# Designing a nanobody against a transposase IS30-like HTH domain-containing protein

The target, a transposase IS30-like HTH domain-containing protein: MEATVQRKTLTMEDRKVLAEMWAAGERAAVIAVKLGVCPDTVYKELKRGYTGTLNELSRPAYDPARGQAEYQRRLRNRGRWRRDKEEHHGAEAET

The starting nanobody, numbered sequentially along its chain: EVQLVESGGGLVQAGGSLRLSCVASGITLSDNFLAWYRQPPGNERDWVATIEGPMEVYADSVKGRFTVSRDNAKNTLYLQMNSLEPEDTATYYCWDSDNKIWGQGTLVTVSS

This is the structural model for those sequences.
């Protein structure tokens, strides 16, 4: 079952849904359909949030908070120049 | 009828390299997740590496030395093992999560 390939930024709520489905043993393709993204987006997020251990189903363990933090870190690096201190006054990282 | 058969094990000196193969028959290898495990003598089976789609993850003890990969044309999963240490001595197994099957294992012995 292949839903649509979409360029969607995952929210923290999306990451929590991903975490629940992944821990329950769902395939990345099924998770992708649920979230309205392509499977590649799910795999990239799983790698961002990989904790370094396996979960109880012997899958790579995923932490949604880690995934969001890593995404925000990479987003800052892509757009960052020598204005980091100024951006912390009112800028928000995307979730 | 679904079988996974590992090969490529053997005796190797510390610092050496081996490439393990896991050939599937009866099915096309799953795009879900495929994994390598190893069982050191007298110990439980330990996870080594997982590949699922483009995602490759490794146990800390092998990160940077081992690489998991897949060749769809040959229906084969690989484990490239470099900088081998005596602690890597084990029987290595591949695992297919969709079919919930293990291979029969291939013995790797790393001598000092």
């Amino acid at each position: 079952m292949e839903a649509t390939v979409q360029r969607k930024t995952l929210t923290m709520e999306d990451r929590k849904v991903l975490a629940e489905m992944w821990a329950a043993g769902e395939r990345a393709a099924v998770i992708a359909v649920k979230l309205g993204v392509c499977p590649d987006t799910v795999y990239k997020e799983l790698k961002r949030g990989y904790t370094g251990t396996l979960n109880e189903l012997s899958r790579p363990a995923y932490d949604p908070a880690r995934g969001q933090a890593e995404y925000q870190r990479r987003l800052r690096n892509r757009g960052r120049w020598r204005r980091d201190k100024e951006e912390h006054h009112g800028a928000e990282a995307e979730t | 009828e679904v079988q996974l058969v590992e090969s490529g094990g053997g005796l190797v000196q510390a610092g050496g390299s081996l490439r393990l193969s896991c050939v599937a028959s009866g099915i096309t290898l799953s795009d879900n997740f495929l994994a390598w495990y190893r069982q050191p003598p007298g110990n439980e089976r330990d996870w080594v590496a997982t590949i699922e789609g483009p995602m490759e993850v490794y146990a800390d003890s092998v990160k940077g030395r081992f690489t998991v990969s897949r060749d769809n044309a040959k229906n084969t999963l690989y484990l490239q093992m470099n900088s081998l240490e005596p602690e890597d001595t084990a029987t290595y197994y591949c695992w297919d999560s969709d079919n919930k099957i293990w291979g029969q294992g291939t013995l790797v012995t790393v001598s000092s």

All structures and effects on binding here are computed rather than measured, so they may be mistaken.

## CDR2 beside target Trp22 and Tyr43

The first step changes binder Met55 to Ile and Glu56 to Gln, and predicted affinity falls. Met55 lies against target Trp22, Tyr43 and Leu46, while Glu56 only grazes target Lys47. The variant has no reliable modelled placement. A stiffer, branched isoleucine may fit less well than methionine, but the two changes cannot be separated. As after any loss, the parent sequence, meaning the best design so far, stays as it is.

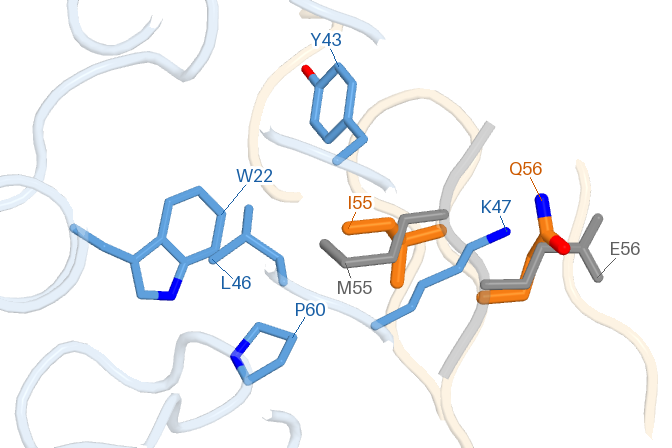
Met55 to Ile and Glu56 to Gln, with old side chains in gray, new ones in orange, and target Trp22, Tyr43, Leu46 and Lys47 in blue. The close-ups each come from a single predicted structure, whose polar contacts are dashed; the text follows the consensus of the predictions, so the two can differ.

Changing Glu52 to Asp and Met55 to Phe gives a large predicted loss. Binder Glu52 rests against target Trp22 and Tyr43, hydrogen-bonds to that tyrosine and forms a salt bridge with target Arg59. Aspartate keeps the charge on a shorter arm, and phenylalanine adds a rigid ring. The resulting complex is too uncertain to show what either does.

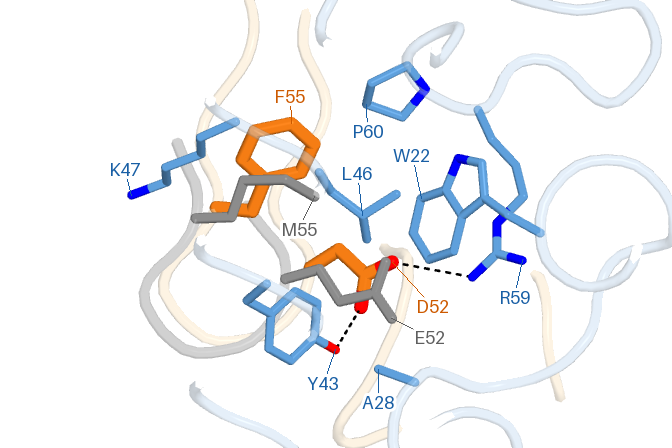
Glu52 to Asp and Met55 to Phe, with target Trp22, Tyr43, Leu46 and Arg59.

## The loops around target Arg27, Arg59 and Tyr43

Phe33 to Ala in CDR1, together with Asp98 to Ser in CDR3, is computed to be favorable, and both enter the parent sequence. Phe33 packs against target Arg59 and Asp98 pairs with target Arg27, whereas neither replacement makes a lasting contact. Elsewhere, binder Met55 gains target Lys47 and Pro60, binder Glu52 and Met55 stop packing against target Tyr43, and binder Tyr58 loses a backbone hydrogen bond with target Tyr50. Smaller side chains may let the binder settle differently, though the contacts do not clearly explain the gain.

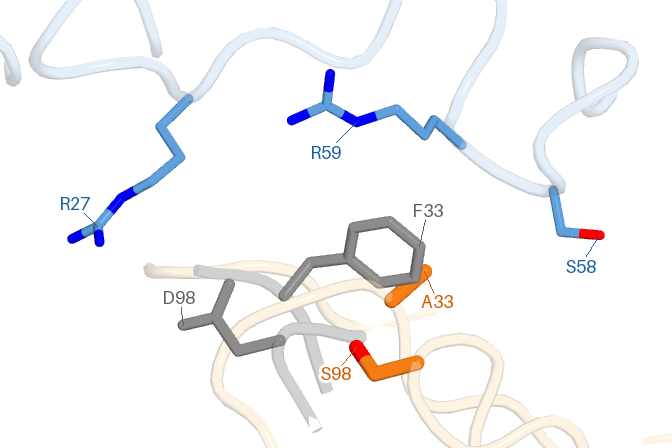
Phe33 to Ala and Asp98 to Ser, with target Arg27, Ser58 and Arg59.

With Ala33 to Gly, Pro54 to Leu and Val57 to Phe, predicted affinity falls sharply. In the parent sequence, Pro54 sits against target Tyr43 and Val57 against target Tyr50 and Pro60. The variant cannot be placed with confidence. Removing proline and adding glycine both tend to loosen a backbone, which could make the loops costlier to order on binding.

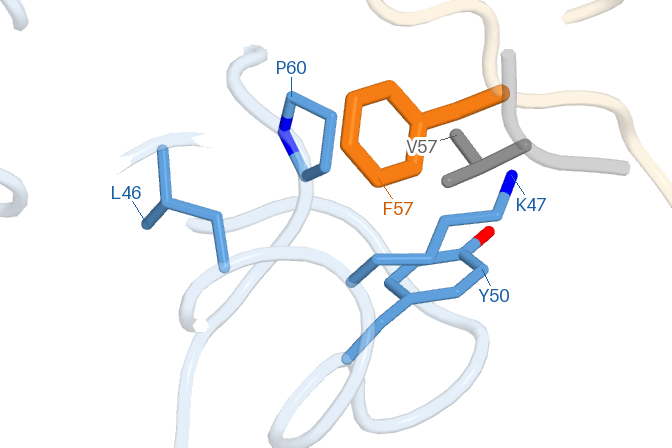
Val57 to Phe, with target Leu46, Lys47, Tyr50 and Pro60.

The next step combines Ser30 to Gly, Ala33 to Ile and Ser98 to Asp, for a predicted loss. Binder position 30 has no stable contact either way. Ile33 restores packing against target Arg59, Asp98 restores the salt bridge to target Arg27, and binder Glu52 again leans on target Tyr43. Added contacts need not help: an exposed salt bridge, for instance, may not repay the cost of stripping water from its charges.

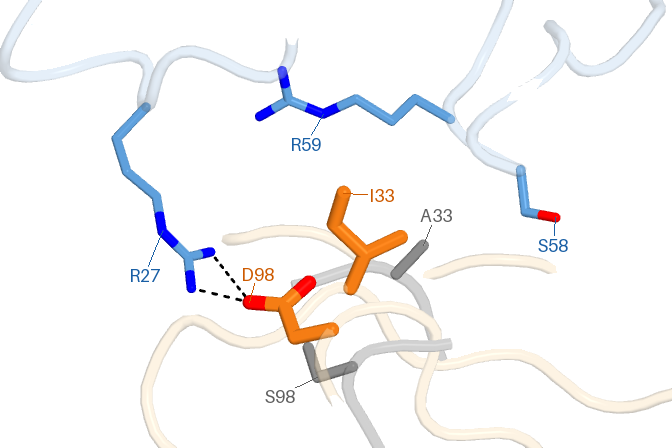
Ala33 to Ile and Ser98 to Asp, with target Arg27, Ser58 and Arg59.

Gly53 to Thr with Pro54 to Tyr is computed to be strongly unfavorable. Gly53 brushes target Tyr43 and Pro54 packs against it, but their replacements yield no dependable complex. Glycine allows unusual backbone angles and proline restricts them, so this pair may shape a turn in CDR2.

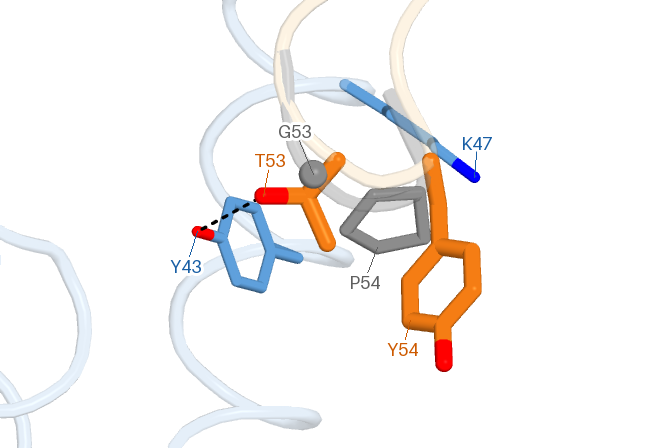
Gly53 to Thr and Pro54 to Tyr, with target Tyr43 and Lys47.

## CDR2 along target Tyr43, Tyr50 and Pro60

Changing Ala33 to Tyr and Glu52 to Asp brings a large predicted loss. In the parent sequence, Ala33 has no persistent partner, while Glu52 meets target Trp22 and pairs with target Arg59. The new contacts cannot be established. Bulk at binder position 33 may be unwelcome, as the phenylalanine and isoleucine variants suggest, but aspartate could equally be responsible.

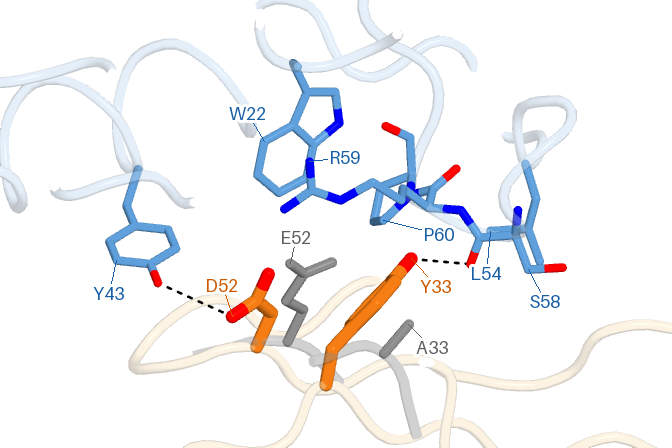
Ala33 to Tyr and Glu52 to Asp, with target Trp22, Tyr43, Ser58 and Arg59.

When Glu52 to Asp comes with Tyr58 to Ile, predicted affinity falls steeply. Binder Tyr58 only skims target Tyr50, and the variant has no trustworthy placement. Aspartate at 52 now accompanies large losses with different companion changes, which casts suspicion on it without isolating it.

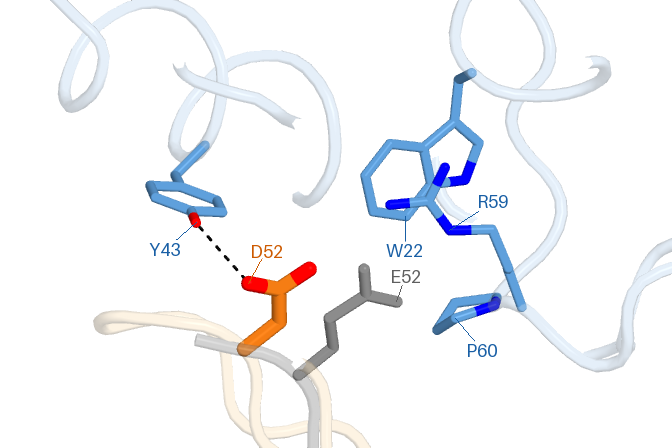
Glu52 to Asp, with target Trp22, Tyr43, Arg59 and Pro60.

Val57 to Tyr and Tyr58 to Val are together computed to be unfavorable. Binder position 57 still lies on target Tyr50 and Pro60, and position 58 stays at the edge of that tyrosine. The difference appears at binder Met55, which gains target Tyr43 but leaves target Trp22, Leu46 and Pro60. The larger side chain at 57 may disturb its neighbor's hydrophobic packing.

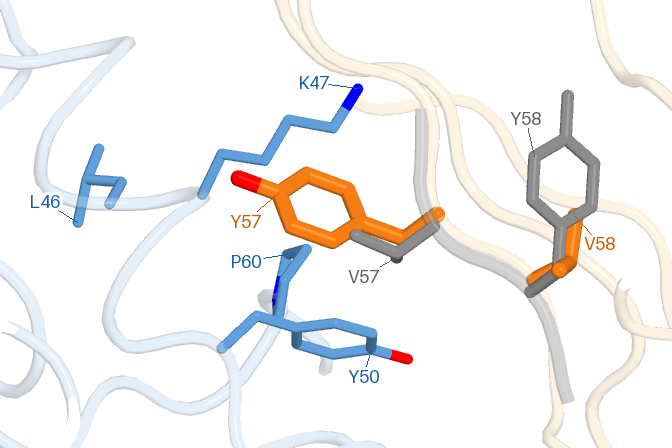
Val57 to Tyr and Tyr58 to Val, with target Leu46, Lys47, Tyr50 and Pro60.

Gly53 to Asp with Pro54 to Ser produces a large predicted loss. The original pair lies beside target Tyr43, and the new pair leaves the binding geometry unresolved. Small polar residues fare poorly here, as the bulkier pair does, which is consistent with a need for a particular backbone shape.

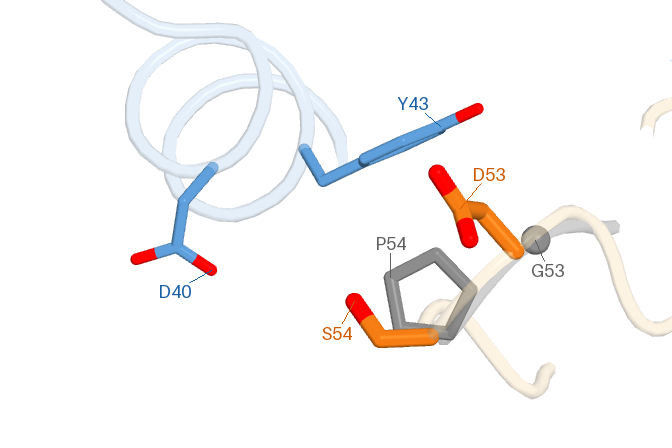
Gly53 to Asp and Pro54 to Ser, with target Asp40 and Tyr43.

## CDR1 and CDR2 between target Arg27 and Tyr43

With Ser30 to Gly and Asn32 to Ser, predicted affinity rises, and both changes are carried forward. Neither old residue holds a stable contact, nor does Gly30, while Ser32 lightly touches target Arg59. Binder Met55 trades target Trp22 for Tyr43, and binder Thr50 leaves target Pro60. These contacts offer little explanation, so the benefit may lie in the conformation of CDR1.

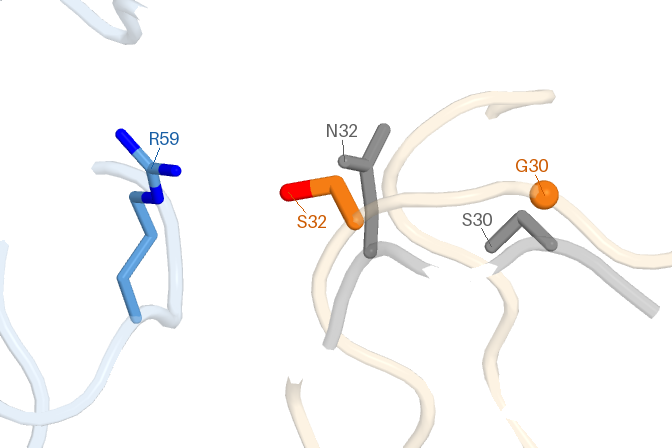
Ser30 to Gly and Asn32 to Ser, with target Arg59.

Asp31 to Tyr plus Gly53 to Phe is computed to be highly unfavorable. In the parent sequence, Asp31 forms a salt bridge with target Arg27, and Gly53 just reaches target Tyr43. No reliable complex emerges for the variant. Either change could matter, although losing Gly53 fits the earlier pattern.

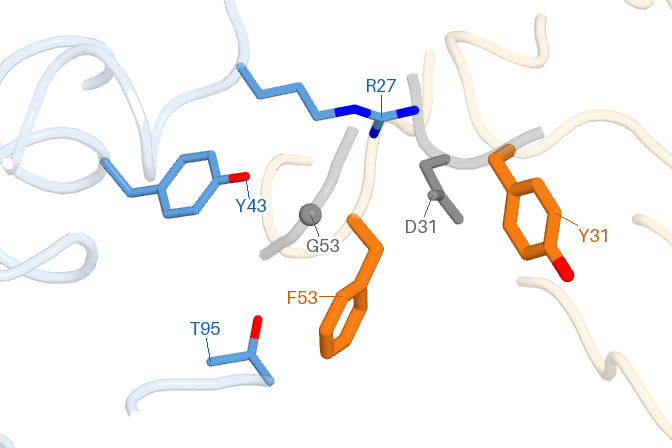
Asp31 to Tyr and Gly53 to Phe, with target Arg27 and Tyr43.

After Gly53 to Tyr and Tyr58 to Glu, predicted affinity falls a long way. The old residues make only glancing contact, with target Tyr43 and Tyr50 respectively, and the new ones cannot be located with any certainty. If the glycine is responsible, it shows how a residue can matter through loop shape while hardly touching the target.

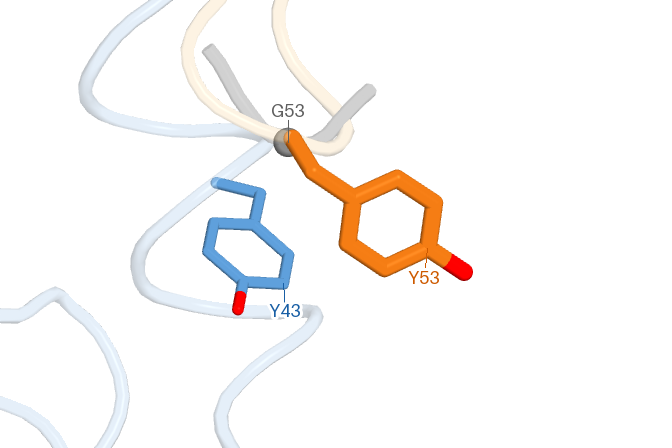
Gly53 to Tyr, with target Tyr43.

Changing Ser32 to His and Glu52 to Asp gives a large predicted loss. Binder position 32 swaps a faint contact with target Arg59 for one with target Gly25. Asp52 keeps the packing against target Trp22 and the salt bridge to target Arg59, and adds target Pro60. Binder Trp95 also gains a hydrogen bond to target Ser58. The contacts do not explain this loss, and they argue against blaming aspartate's poor showing simply on a broken salt bridge.

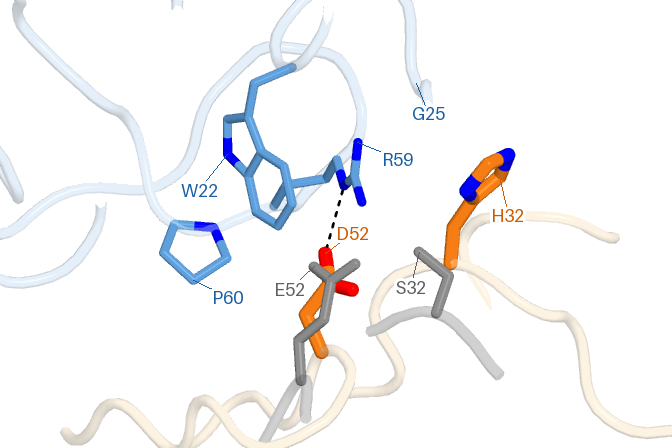
Ser32 to His and Glu52 to Asp, with target Trp22, Gly25, Arg59 and Pro60.

Asp31 to Tyr, Glu52 to Phe and Met55 to Phe together give a predicted gain, and all three join the parent sequence. The binder shifts on the target. Tyr31 gives up the salt bridge to target Arg27 and instead packs against target Arg27, Ala28, Ala29, Pro39 and Tyr43. It also makes a backbone-to-backbone hydrogen bond with target Ala28 and a backbone hydrogen bond to target Tyr43.

Binder Phe52 exchanges target Trp22 and the Arg59 salt bridge for target Tyr43 and Pro60. Phe55 keeps target Tyr43 and Lys47 and adds Lys44, leaving Leu46 and Pro60. Binder Thr28 and Gly30 gain backbone hydrogen bonds to target Arg27, binder Ala33 meets target Trp22, and binder Val57 loses target Pro60.

Aromatic rings pack well against tyrosine, proline and the hydrocarbon stems of lysine and arginine, which plausibly outweighs the lost charge pairs. No single change can take the credit. Tyr31 and Phe55 each appear in an earlier predicted loss, so their value may be masked there or may depend on this combination.

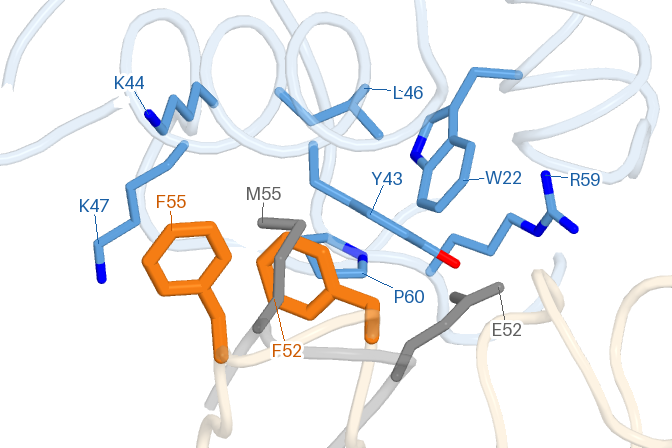
Glu52 to Phe and Met55 to Phe, with target Trp22, Tyr43, Lys44, Lys47, Arg59 and Pro60.

## The patches at target Tyr50 and Arg27

Val57 to Met with Asn99 to Tyr is computed to be strongly unfavorable. Val57 touches target Tyr50, whereas Met57 also reaches target Thr53, Leu54 and Pro60, and binder Phe55 gains target Tyr50 and Pro60. Binder position 99 grazes target Arg27 either way. Meanwhile, binder Thr28 and Gly30 lose their hydrogen bonds to that arginine, and binder Ala33 leaves target Trp22. Extra packing by CDR2 seems to come at the expense of CDR1.

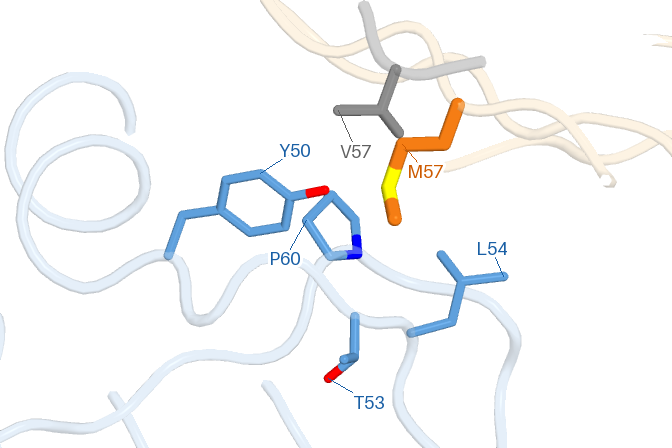
Val57 to Met, with target Tyr50, Thr53, Leu54 and Pro60.

With Tyr31 to Val and Asn99 to Thr, predicted affinity falls sharply. In place of tyrosine's broad packing and hydrogen bonds, Val31 merely brushes target Arg27, Ala28 and Tyr43. Thr99 loses a marginal contact with target Arg27, and the backbone bonds from binder Thr28 and Gly30 disappear again. The missing ring is the likelier cause, since valine seems too short to span this patch.

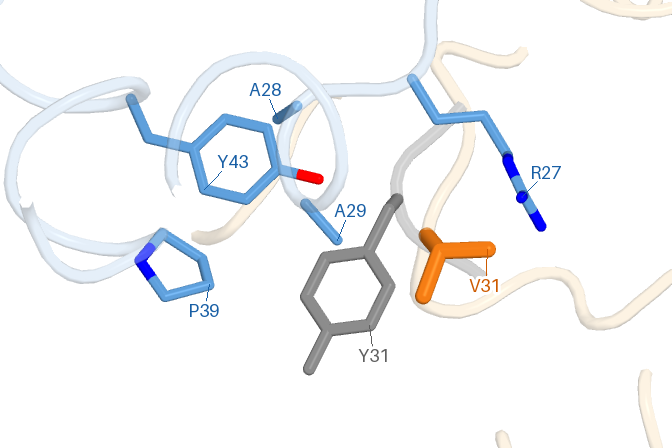
Tyr31 to Val, with target Arg27, Ala28, Ala29, Pro39 and Tyr43.

## The whole interface

The best design overall: EVQLVESGGGLVQAGGSLRLSCVASGITLGYSALAWYRQPPGNERDWVATIFGPFEVYADSVKGRFTVSRDNAKNTLYLQMNSLEPEDTATYYCWDSSNKIWGQGTLVTVSS

It carries Ser30 to Gly, Asp31 to Tyr, Asn32 to Ser, Phe33 to Ala, Glu52 to Phe, Met55 to Phe and Asp98 to Ser. Together they give a large predicted gain over the start, and the interface is modelled with confidence.

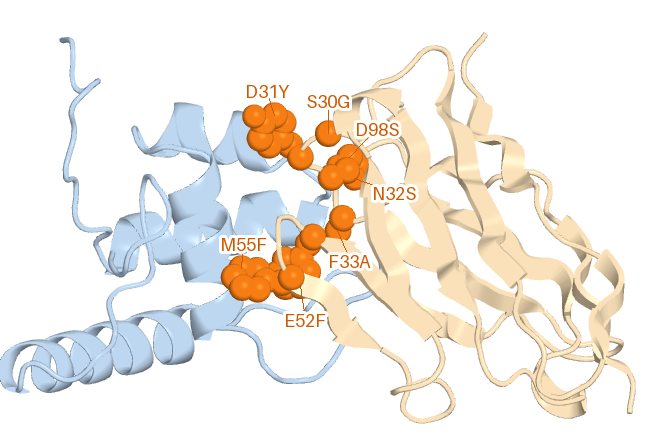
The final complex, with the target in pale blue, the binder in pale orange and the side chains that differ from the start as orange spheres.

The predictions favor a binder that surrounds target Tyr43 with aromatic side chains at positions 31, 52 and 55, supported by Gly53 and Pro54. Elsewhere in CDR1 they favor small residues: Gly30, Ser32 and Ala33. In the final model, binder Thr28 and Gly30 hold target Arg27 through backbone hydrogen bonds, and Ala33 fits against target Trp22 and Arg59.

Around this core, binder Val57, Thr50 and Trp47 pack against target Tyr50, Pro60 and Leu54, respectively. Small polar side chains suit the CDR3 contact, where binder Ser97 and Ser98 hydrogen-bond to target Arg59. Binder Tyr37 bonds to target Ser58, while binder Trp95, Ser98 and Lys100 bond to the target backbone at Leu57, Gly25 and Ala24. Of these supporting positions, only 57 and 98 are varied, so the preferences of the others remain untested.

The predictions disfavor designs that replace binder Gly53 or Pro54, put aspartate at 52, enlarge 33 or 57, or shrink Tyr31, although each pattern is inferred from combined changes. They favor keeping CDR1 and the aromatic cluster seated together over adding salt bridges or extra packing at the edges.